The target was a HigA2-like helix-turn-helix domain-containing protein from Pseudomonadota.

Target sequence: MIEIEEGSKNVYADLGMADAGDMILKAQLVTKIGELIERRKWSKPQVADALDIPQSELSHILCGHFRSMSKAKMLDYLTKLEET

Starting nanobody (VHH), numbered sequentially along the chain: DVQLVESGGGLVQPGGSLRLSCAASGDTRLISQRGWYRQAPGKQRELVATIGMFDDTNYADSVKGRFTISRDNAKNTVYLQMNSLRPEDTAVYYCNAIKLHAERGKIDYWGQGTLVTVSS

Predicted structure:
Amino acid sequence: MIEIEEGSKNVYADLGMADAGDMILKAQLVTKIGELIERRKWSKPQVADALDIPQSELSHILCGHFRSMSKAKMLDYLTKLEET
Amino acid sequence: DVQLVESGGGLVQPGGSLRLSCAASGDTRLISQRGWYRQAPGKQRELVATIGMFDDTNYADSVKGRFTISRDNAKNTVYLQMNSLRPEDTAVYYCNAIKLHAERGKIDYWGQGTLVTVSS
């Protein structure tokens, strides 16, 4: 709040993760996906179908389990949801 | 920035019922999962039930058919209906919320806990 920028606050870097930069970007993308889902009040089948993924995978992503996914794949998901 | 407050715990006889409530306040946007966990003395905290942002539910095997998680979005409150209670259900019950966060991935929020004792 008092600070103007918080660009150095990367929890993944604080944990010593080699992919910390990728993880922060993925976190931003998942948060955006969450915002779209909340705003549009989409159902789980609608979102899973739009992304062409299993509903269980969607649940895992939304619970913070997205480290193994590529940035390109997540950006593709966001694009697909924005076009829907 | 999210506070969770549990209520509804108490002493109940085996076979009885209780309903726990967990009210959320603060900035509750982007909460992707709400849940109940419990911790008995000398044991690790264990999952009891979850409800996702799509109202999809999941239960520990030990409580399936006896416990029901539900949500009232107008009150920002999650409930755990506990039926057919057994002495082994005795524990401190904690509610939990997972909030998506652009810099941390997710943040887990926890309530202070409410004691459920099942005993004659």

All structures and binding effects described here were computed, not measured.

## Mutant 1: Ala102

Computationally, the binder carrying leucine in place of Ala102 bound less favorably than the starting design, which remained the incumbent. This CDR3 alanine had rested against target Gln28 and Thr31, with a backbone hydrogen bond to the latter. The mutant could not be placed reliably on the target, perhaps because a larger hydrophobic side chain suited this polar stretch of helix poorly.

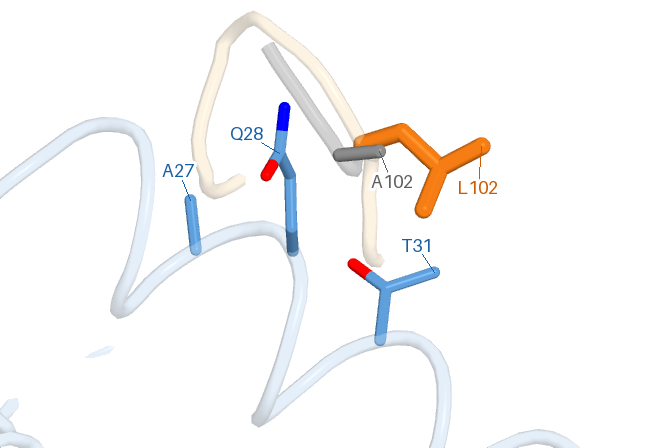
Leucine (orange) in place of binder Ala102 (gray), with target Ala27, Gln28 and Thr31 (blue). The close-ups each come from a single predicted structure, whose polar contacts are dashed; a bond that most other predictions lack is treated as absent in the text.

## Mutant 2: Leu30

The predicted effect of valine in place of Leu30, in CDR1, was neutral for binding. Like leucine, valine lay against target Gly34 and Glu35 and made a backbone hydrogen bond to Glu38, suggesting that a shorter aliphatic group sufficed. Contacts appeared elsewhere, including binder Met53 with target Glu38 and binder Phe54 with target Trp42, but brought no evident benefit. The incumbent was retained.

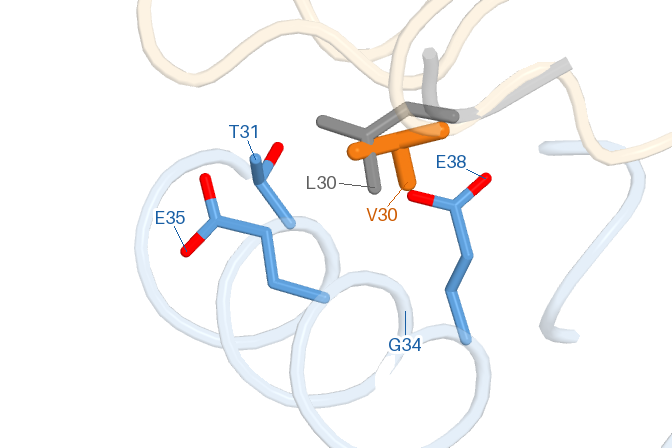
Valine in place of binder Leu30, with target Thr31, Gly34, Glu35 and Glu38.

## Mutant 3: His101

With asparagine in place of His101, predicted binding improved. Both residues at this CDR3 position only grazed target Ala27 and Thr31, so the contacts did not explain the gain. The mutant became the incumbent, and Asn101 was carried forward.

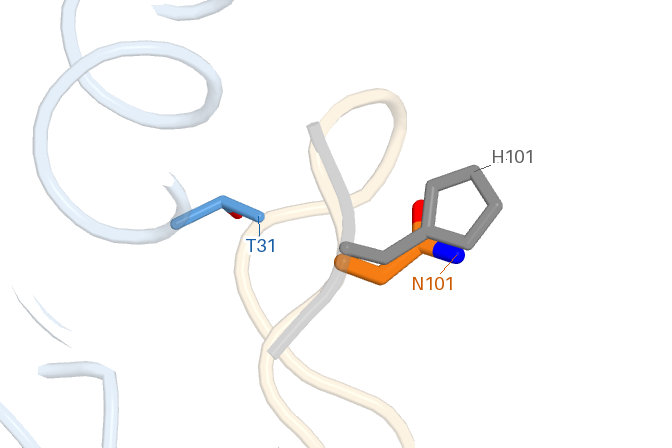
Asparagine in place of binder His101, beside target Thr31.

## Mutant 4: Leu30

The binder bearing tyrosine in place of Leu30 was predicted to underperform the incumbent by a wide margin. Leucine had covered target Gly34 and Glu35 while bonding through the backbone to Glu38, whereas the mutant yielded no dependable complex. A glycine lets a partner approach a helix closely, and the aromatic ring may have been too bulky for that approach. The edit was dropped.

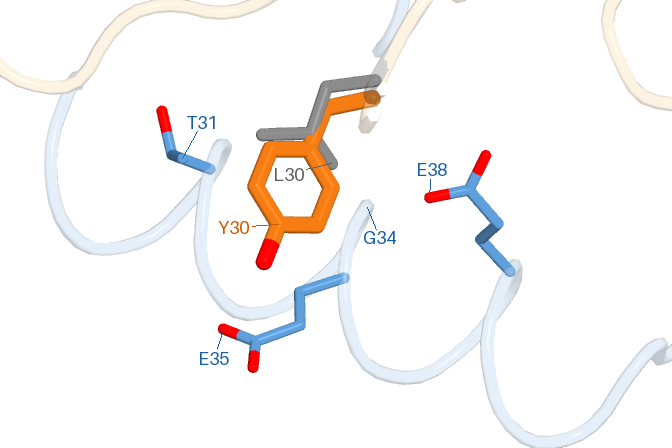
Tyrosine in place of binder Leu30, near target Gly34, Glu35 and Glu38.

## Mutant 5: Leu30

Applied to the incumbent, lysine in place of Leu30 strongly disfavored modelled binding and was not kept. Target Glu35 and Glu38, both contacted by the leucine, might have seemed natural partners for a positive charge, yet no well-defined binding mode emerged. Nonpolar packing over target Gly34 probably mattered more here than the chance of a salt bridge.

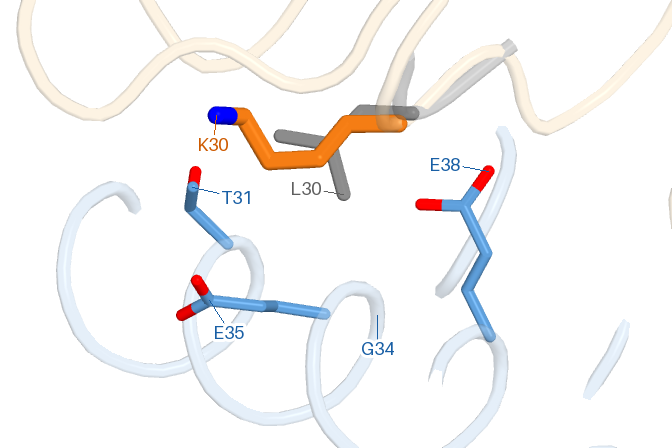
Lysine in place of binder Leu30, near target Gly34, Glu35 and Glu38.

## Mutant 6: Gly105

In the calculations, the binder carrying proline in place of Gly105 bound far less favorably than the incumbent and was set aside. The CDR3 glycine had formed a backbone hydrogen bond with target Tyr12, but the mutant's position on the target was uncertain. Proline lacks an amide hydrogen and restricts the backbone, and either property could have disrupted this part of the loop.

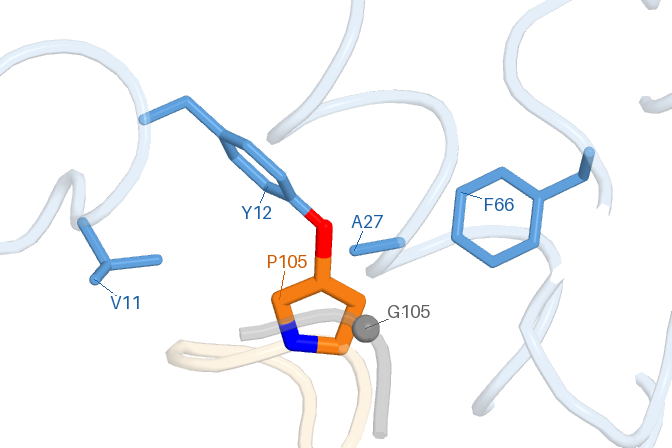
Proline in place of binder Gly105, with target Val11, Tyr12, Ala27 and Phe66.

## Mutant 7: Asn101 and Ala102

The joint effect of arginine in place of Asn101 and leucine in place of Ala102 was computed to be highly unfavorable, and neither edit was kept. Asparagine had only brushed the target, while alanine had sat against target Gln28 and Thr31. No trustworthy arrangement was obtained for the mutant. Leucine had already been detrimental in the starting design, and arginine may have added to the loss, but their shares could not be separated.

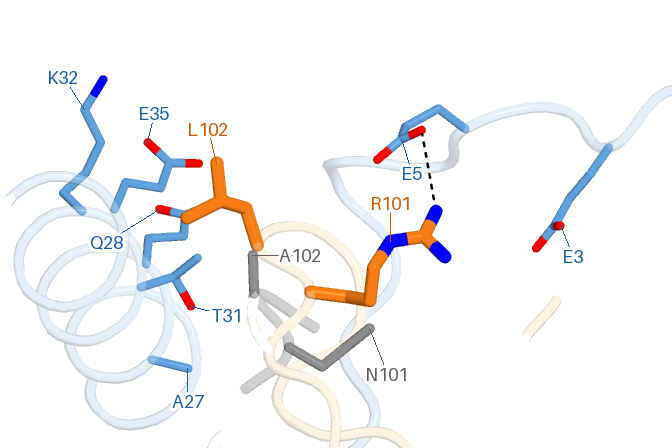
Arginine and leucine in place of binder Asn101 and Ala102, with target residues including Gln28, Thr31, Lys32 and Glu35.

## Mutant 8: Phe54

With valine in place of Phe54, predicted binding suffered greatly, and the incumbent stood. The CDR2 phenylalanine had nestled among target Ile37, Ser43, Lys44, Val47, Leu58 and Leu62. Valine reached only Ser43 and Lys44, probably leaving the hydrophobic part of this pocket unfilled. The salt bridge from binder Asp56 to target Lys44 also disappeared, as did the backbone hydrogen bond between binder Gly105 and target Tyr12.

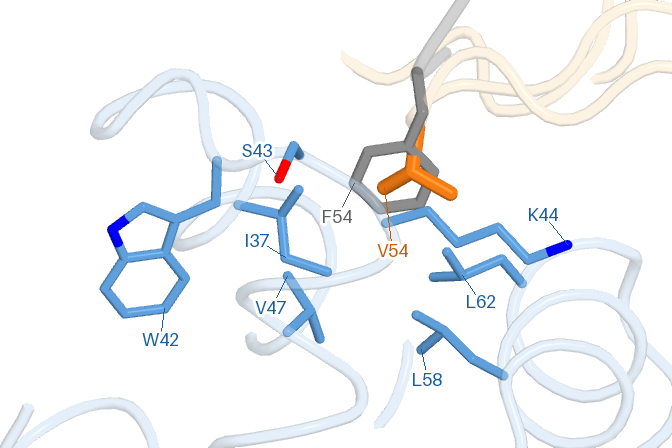
Valine in place of binder Phe54, with target residues including Ile37, Lys44, Val47, Leu58 and Leu62.

## Mutant 9: Leu100

The binder bearing phenylalanine in place of Leu100 fell far short of the incumbent in predicted binding and was discarded. The CDR3 leucine had made hydrophobic contact with target Leu62, and the mutant had no reliable placement. Since both side chains are nonpolar, the size and rigidity of the ring were the likelier problem.

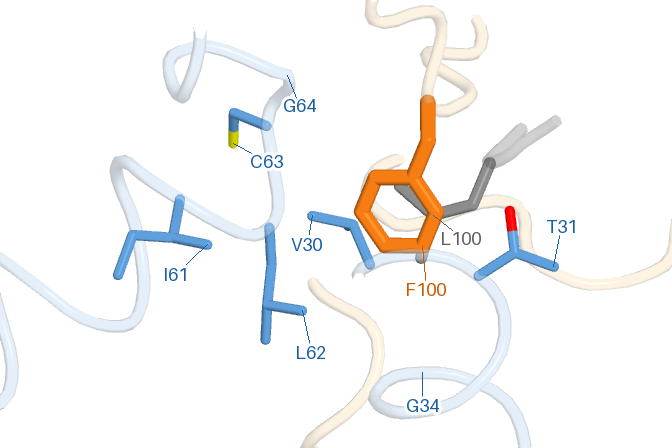
Phenylalanine in place of binder Leu100, with target residues including Val30, Thr31, Gly34 and Leu62.

## Mutant 10: Arg104 and Lys106

Introduced together into the incumbent, alanine in place of Arg104 and glycine in place of Lys106 sharply disfavored computed binding. In CDR3, arginine had lain along target Val11 with a backbone hydrogen bond to Tyr12, and lysine had met target Gly64. Alanine merely skimmed target Ala27, and glycine found no consistent partner. Despite some new packing elsewhere, binder Ser32 and Leu100 stopped packing against target Leu62, and binder Phe54 lost target Val47. One or both long side chains may therefore have helped seat the whole binder, and both were retained.

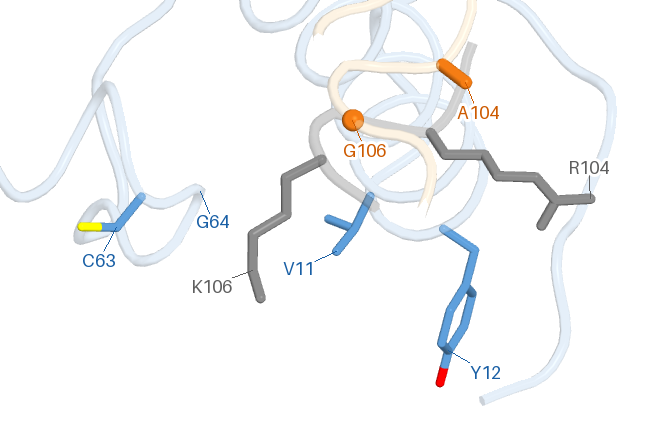
Alanine and glycine in place of binder Arg104 and Lys106, with target Val11, Tyr12, Cys63 and Gly64.

## Mutant 11: Ile98 and Gly105

Computationally, the binder carrying glutamate in place of Ile98 and proline in place of Gly105 compared very unfavorably with the incumbent and was not taken forward. The CDR3 isoleucine had touched target Cys63, and the glycine backbone had bonded to target Tyr12. No convincing complex emerged for the mutant. Because proline alone had caused a large loss, little could be concluded about the glutamate.

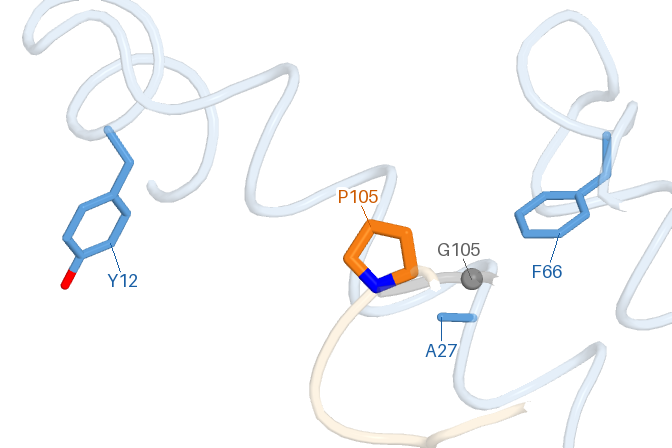
Proline in place of binder Gly105, with target Tyr12, Ala27 and Phe66.

## Mutant 12: Asn101

The modelled effect of lysine in place of Asn101 was unfavorable for binding, so asparagine stayed. Lysine made the same marginal contact with target Ala27 and Thr31, which left the loss unexplained. Taken with the earlier histidine comparison, the result suggested a preference for a small, neutral side chain.

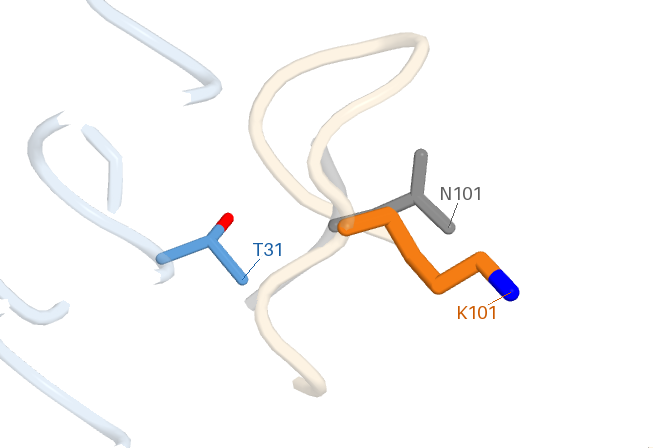
Lysine in place of binder Asn101, beside target Thr31.

## Mutant 13: Leu30

With isoleucine in place of Leu30, predicted binding was essentially unaffected, and the incumbent was kept. Isoleucine preserved the packing against target Gly34 and Glu35 and the backbone hydrogen bond to Glu38. The site appeared to accept branched aliphatic residues interchangeably, in contrast to tyrosine and lysine.

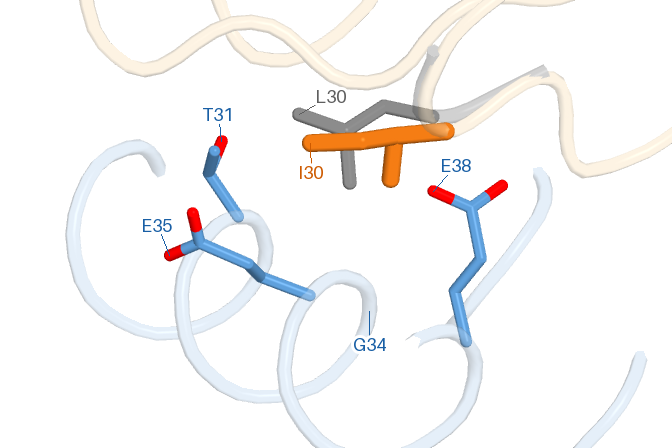
Isoleucine in place of binder Leu30, with target Thr31, Gly34, Glu35 and Glu38.

## Mutant 14: Ala102

The binder bearing glutamate in place of Ala102 outperformed the incumbent in the predictions and replaced it. Glutamate kept alanine's contacts with target Gln28 and Thr31, including the backbone hydrogen bond, so no new interaction accounted for the gain. A carboxylate may have suited this polar surface, next to target Lys32, better than either alanine or leucine did.

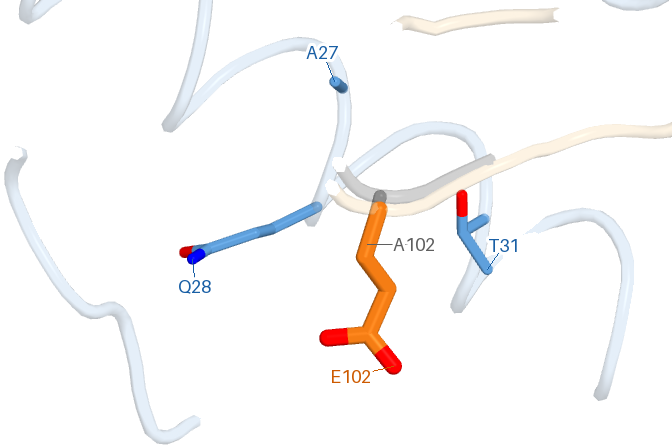
Glutamate in place of binder Ala102, with target Ala27, Gln28 and Thr31.

## Mutant 15: Glu102 and Gly105

Applied to the incumbent, tryptophan in place of Glu102 and tyrosine in place of Gly105 heavily disfavored predicted binding, and neither was adopted. Tryptophan still met target Gln28 and Thr31 but lacked the backbone hydrogen bond. Glycine had only lightly touched target Ala27, Val30 and Phe66 in this incumbent, whereas tyrosine pressed against them and against Gly64, whose backbone it hydrogen-bonded.

Other contacts formed, including a hydrogen bond from binder Lys106 to the backbone of target Leu62. However, binder Ser32 lost its own bond and packing there, and binder Gln33 left target Cys63. The added bulk seemed to have shifted the interface at the expense of more useful interactions, although neither edit could be blamed individually.

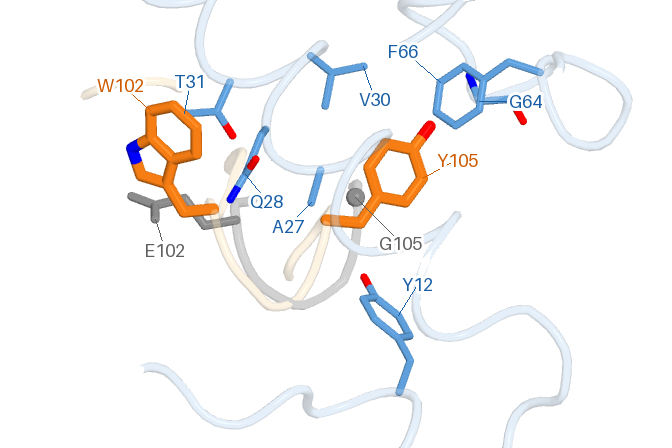
Tryptophan and tyrosine in place of binder Glu102 and Gly105, with target residues including Ala27, Gln28, Thr31, Gly64 and Phe66.

## Mutant 16: Leu30 and Ser32

As modelled, the binder carrying valine in place of Leu30 and threonine in place of Ser32 bound more favorably than the incumbent, and both CDR1 edits were carried forward. Valine maintained the contacts with target Gly34, Glu35 and Glu38. Threonine, like serine, leaned on target Leu62 and hydrogen-bonded to its backbone, while binder Leu100 gained contact with target Thr31. Valine alone had been neutral, which hinted at a role for threonine's added methyl group, but that comparison involved an earlier incumbent and threonine was never tested alone.

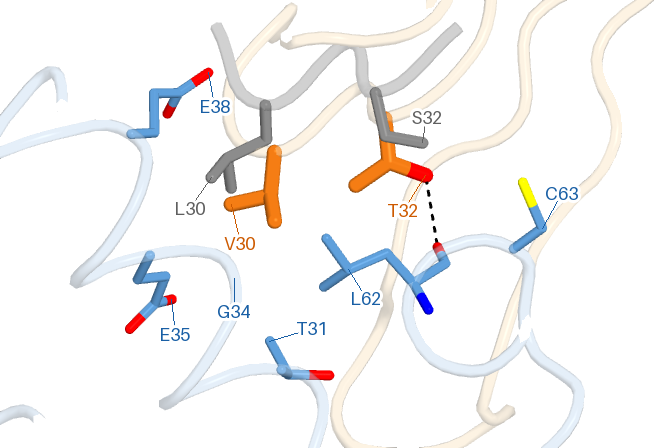
Valine and threonine in place of binder Leu30 and Ser32, with target residues including Gly34, Glu35, Glu38 and Leu62.

## Mutant 17: Leu100

The expected effect of valine in place of Leu100 was strongly unfavorable for binding, and leucine was retained. Leucine had spanned target Val30, Thr31 and Leu62, whereas the mutant could not be positioned with any certainty. Valine was probably too short to bridge these residues. Together with the phenylalanine result, this implied a narrow tolerance for size and shape.

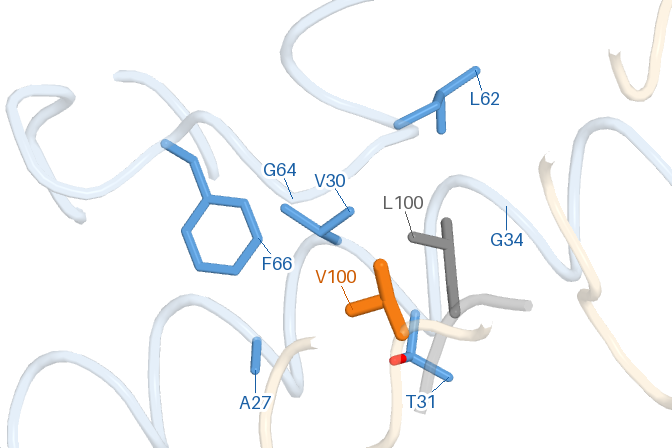
Valine in place of binder Leu100, with target residues including Val30, Thr31, Leu62 and Phe66.

## Final design and target preferences

The best design overall was mutant 16, which was predicted to bind far better than the starting nanobody. It carried valine in place of Leu30, threonine in place of Ser32, asparagine in place of His101 and glutamate in place of Ala102, and its interface was modelled with confidence.

Final sequence: DVQLVESGGGLVQPGGSLRLSCAASGDTRVITQRGWYRQAPGKQRELVATIGMFDDTNYADSVKGRFTISRDNAKNTVYLQMNSLRPEDTAVYYCNAIKLNEERGKIDYWGQGTLVTVSS

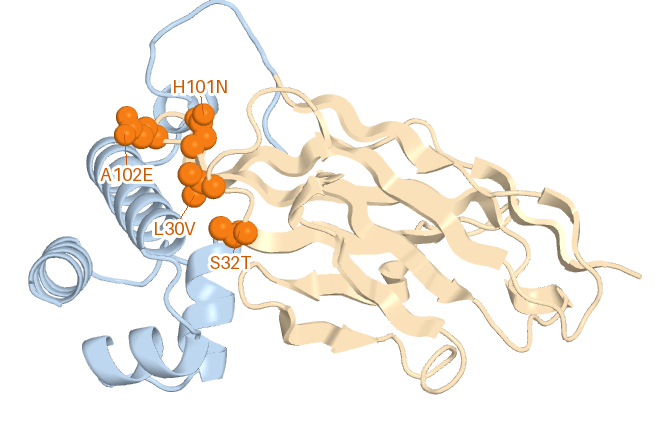
The final complex, with the target in pale blue, the binder in pale orange and the side chains that differ from the start as orange spheres.

The predictions favored a binder anchored by closely fitted hydrophobic residues: a large aromatic at position 54, in the pocket lined by target Ile37, Val47, Leu58 and Leu62, and leucine at position 100, across target Val30, Thr31 and Leu62. In CDR1, they favored a branched aliphatic at position 30, best as valine paired with a threonine at position 32 that bonded to the target backbone.

Along the helix bearing target Thr31, the preferred binder residues were polar, with neutral asparagine at 101 and acidic glutamate at 102. Both made backbone hydrogen bonds to that threonine in the final model, where the glutamate also formed a salt bridge with target Lys32 despite the like charge of nearby target Glu35. The predictions also favored preserving binder Arg104, Gly105 and Lys106 against target Val11, Tyr12 and Gly64.

The binder edits to avoid, on these predictions, were shrinking Phe54, resizing Leu100, and placing tyrosine or lysine at 30, lysine at 101, leucine at 102 or proline at 105. Truncating both 104 and 106 was also disfavored, as was putting large aromatics at both 102 and 105, even though new contacts formed.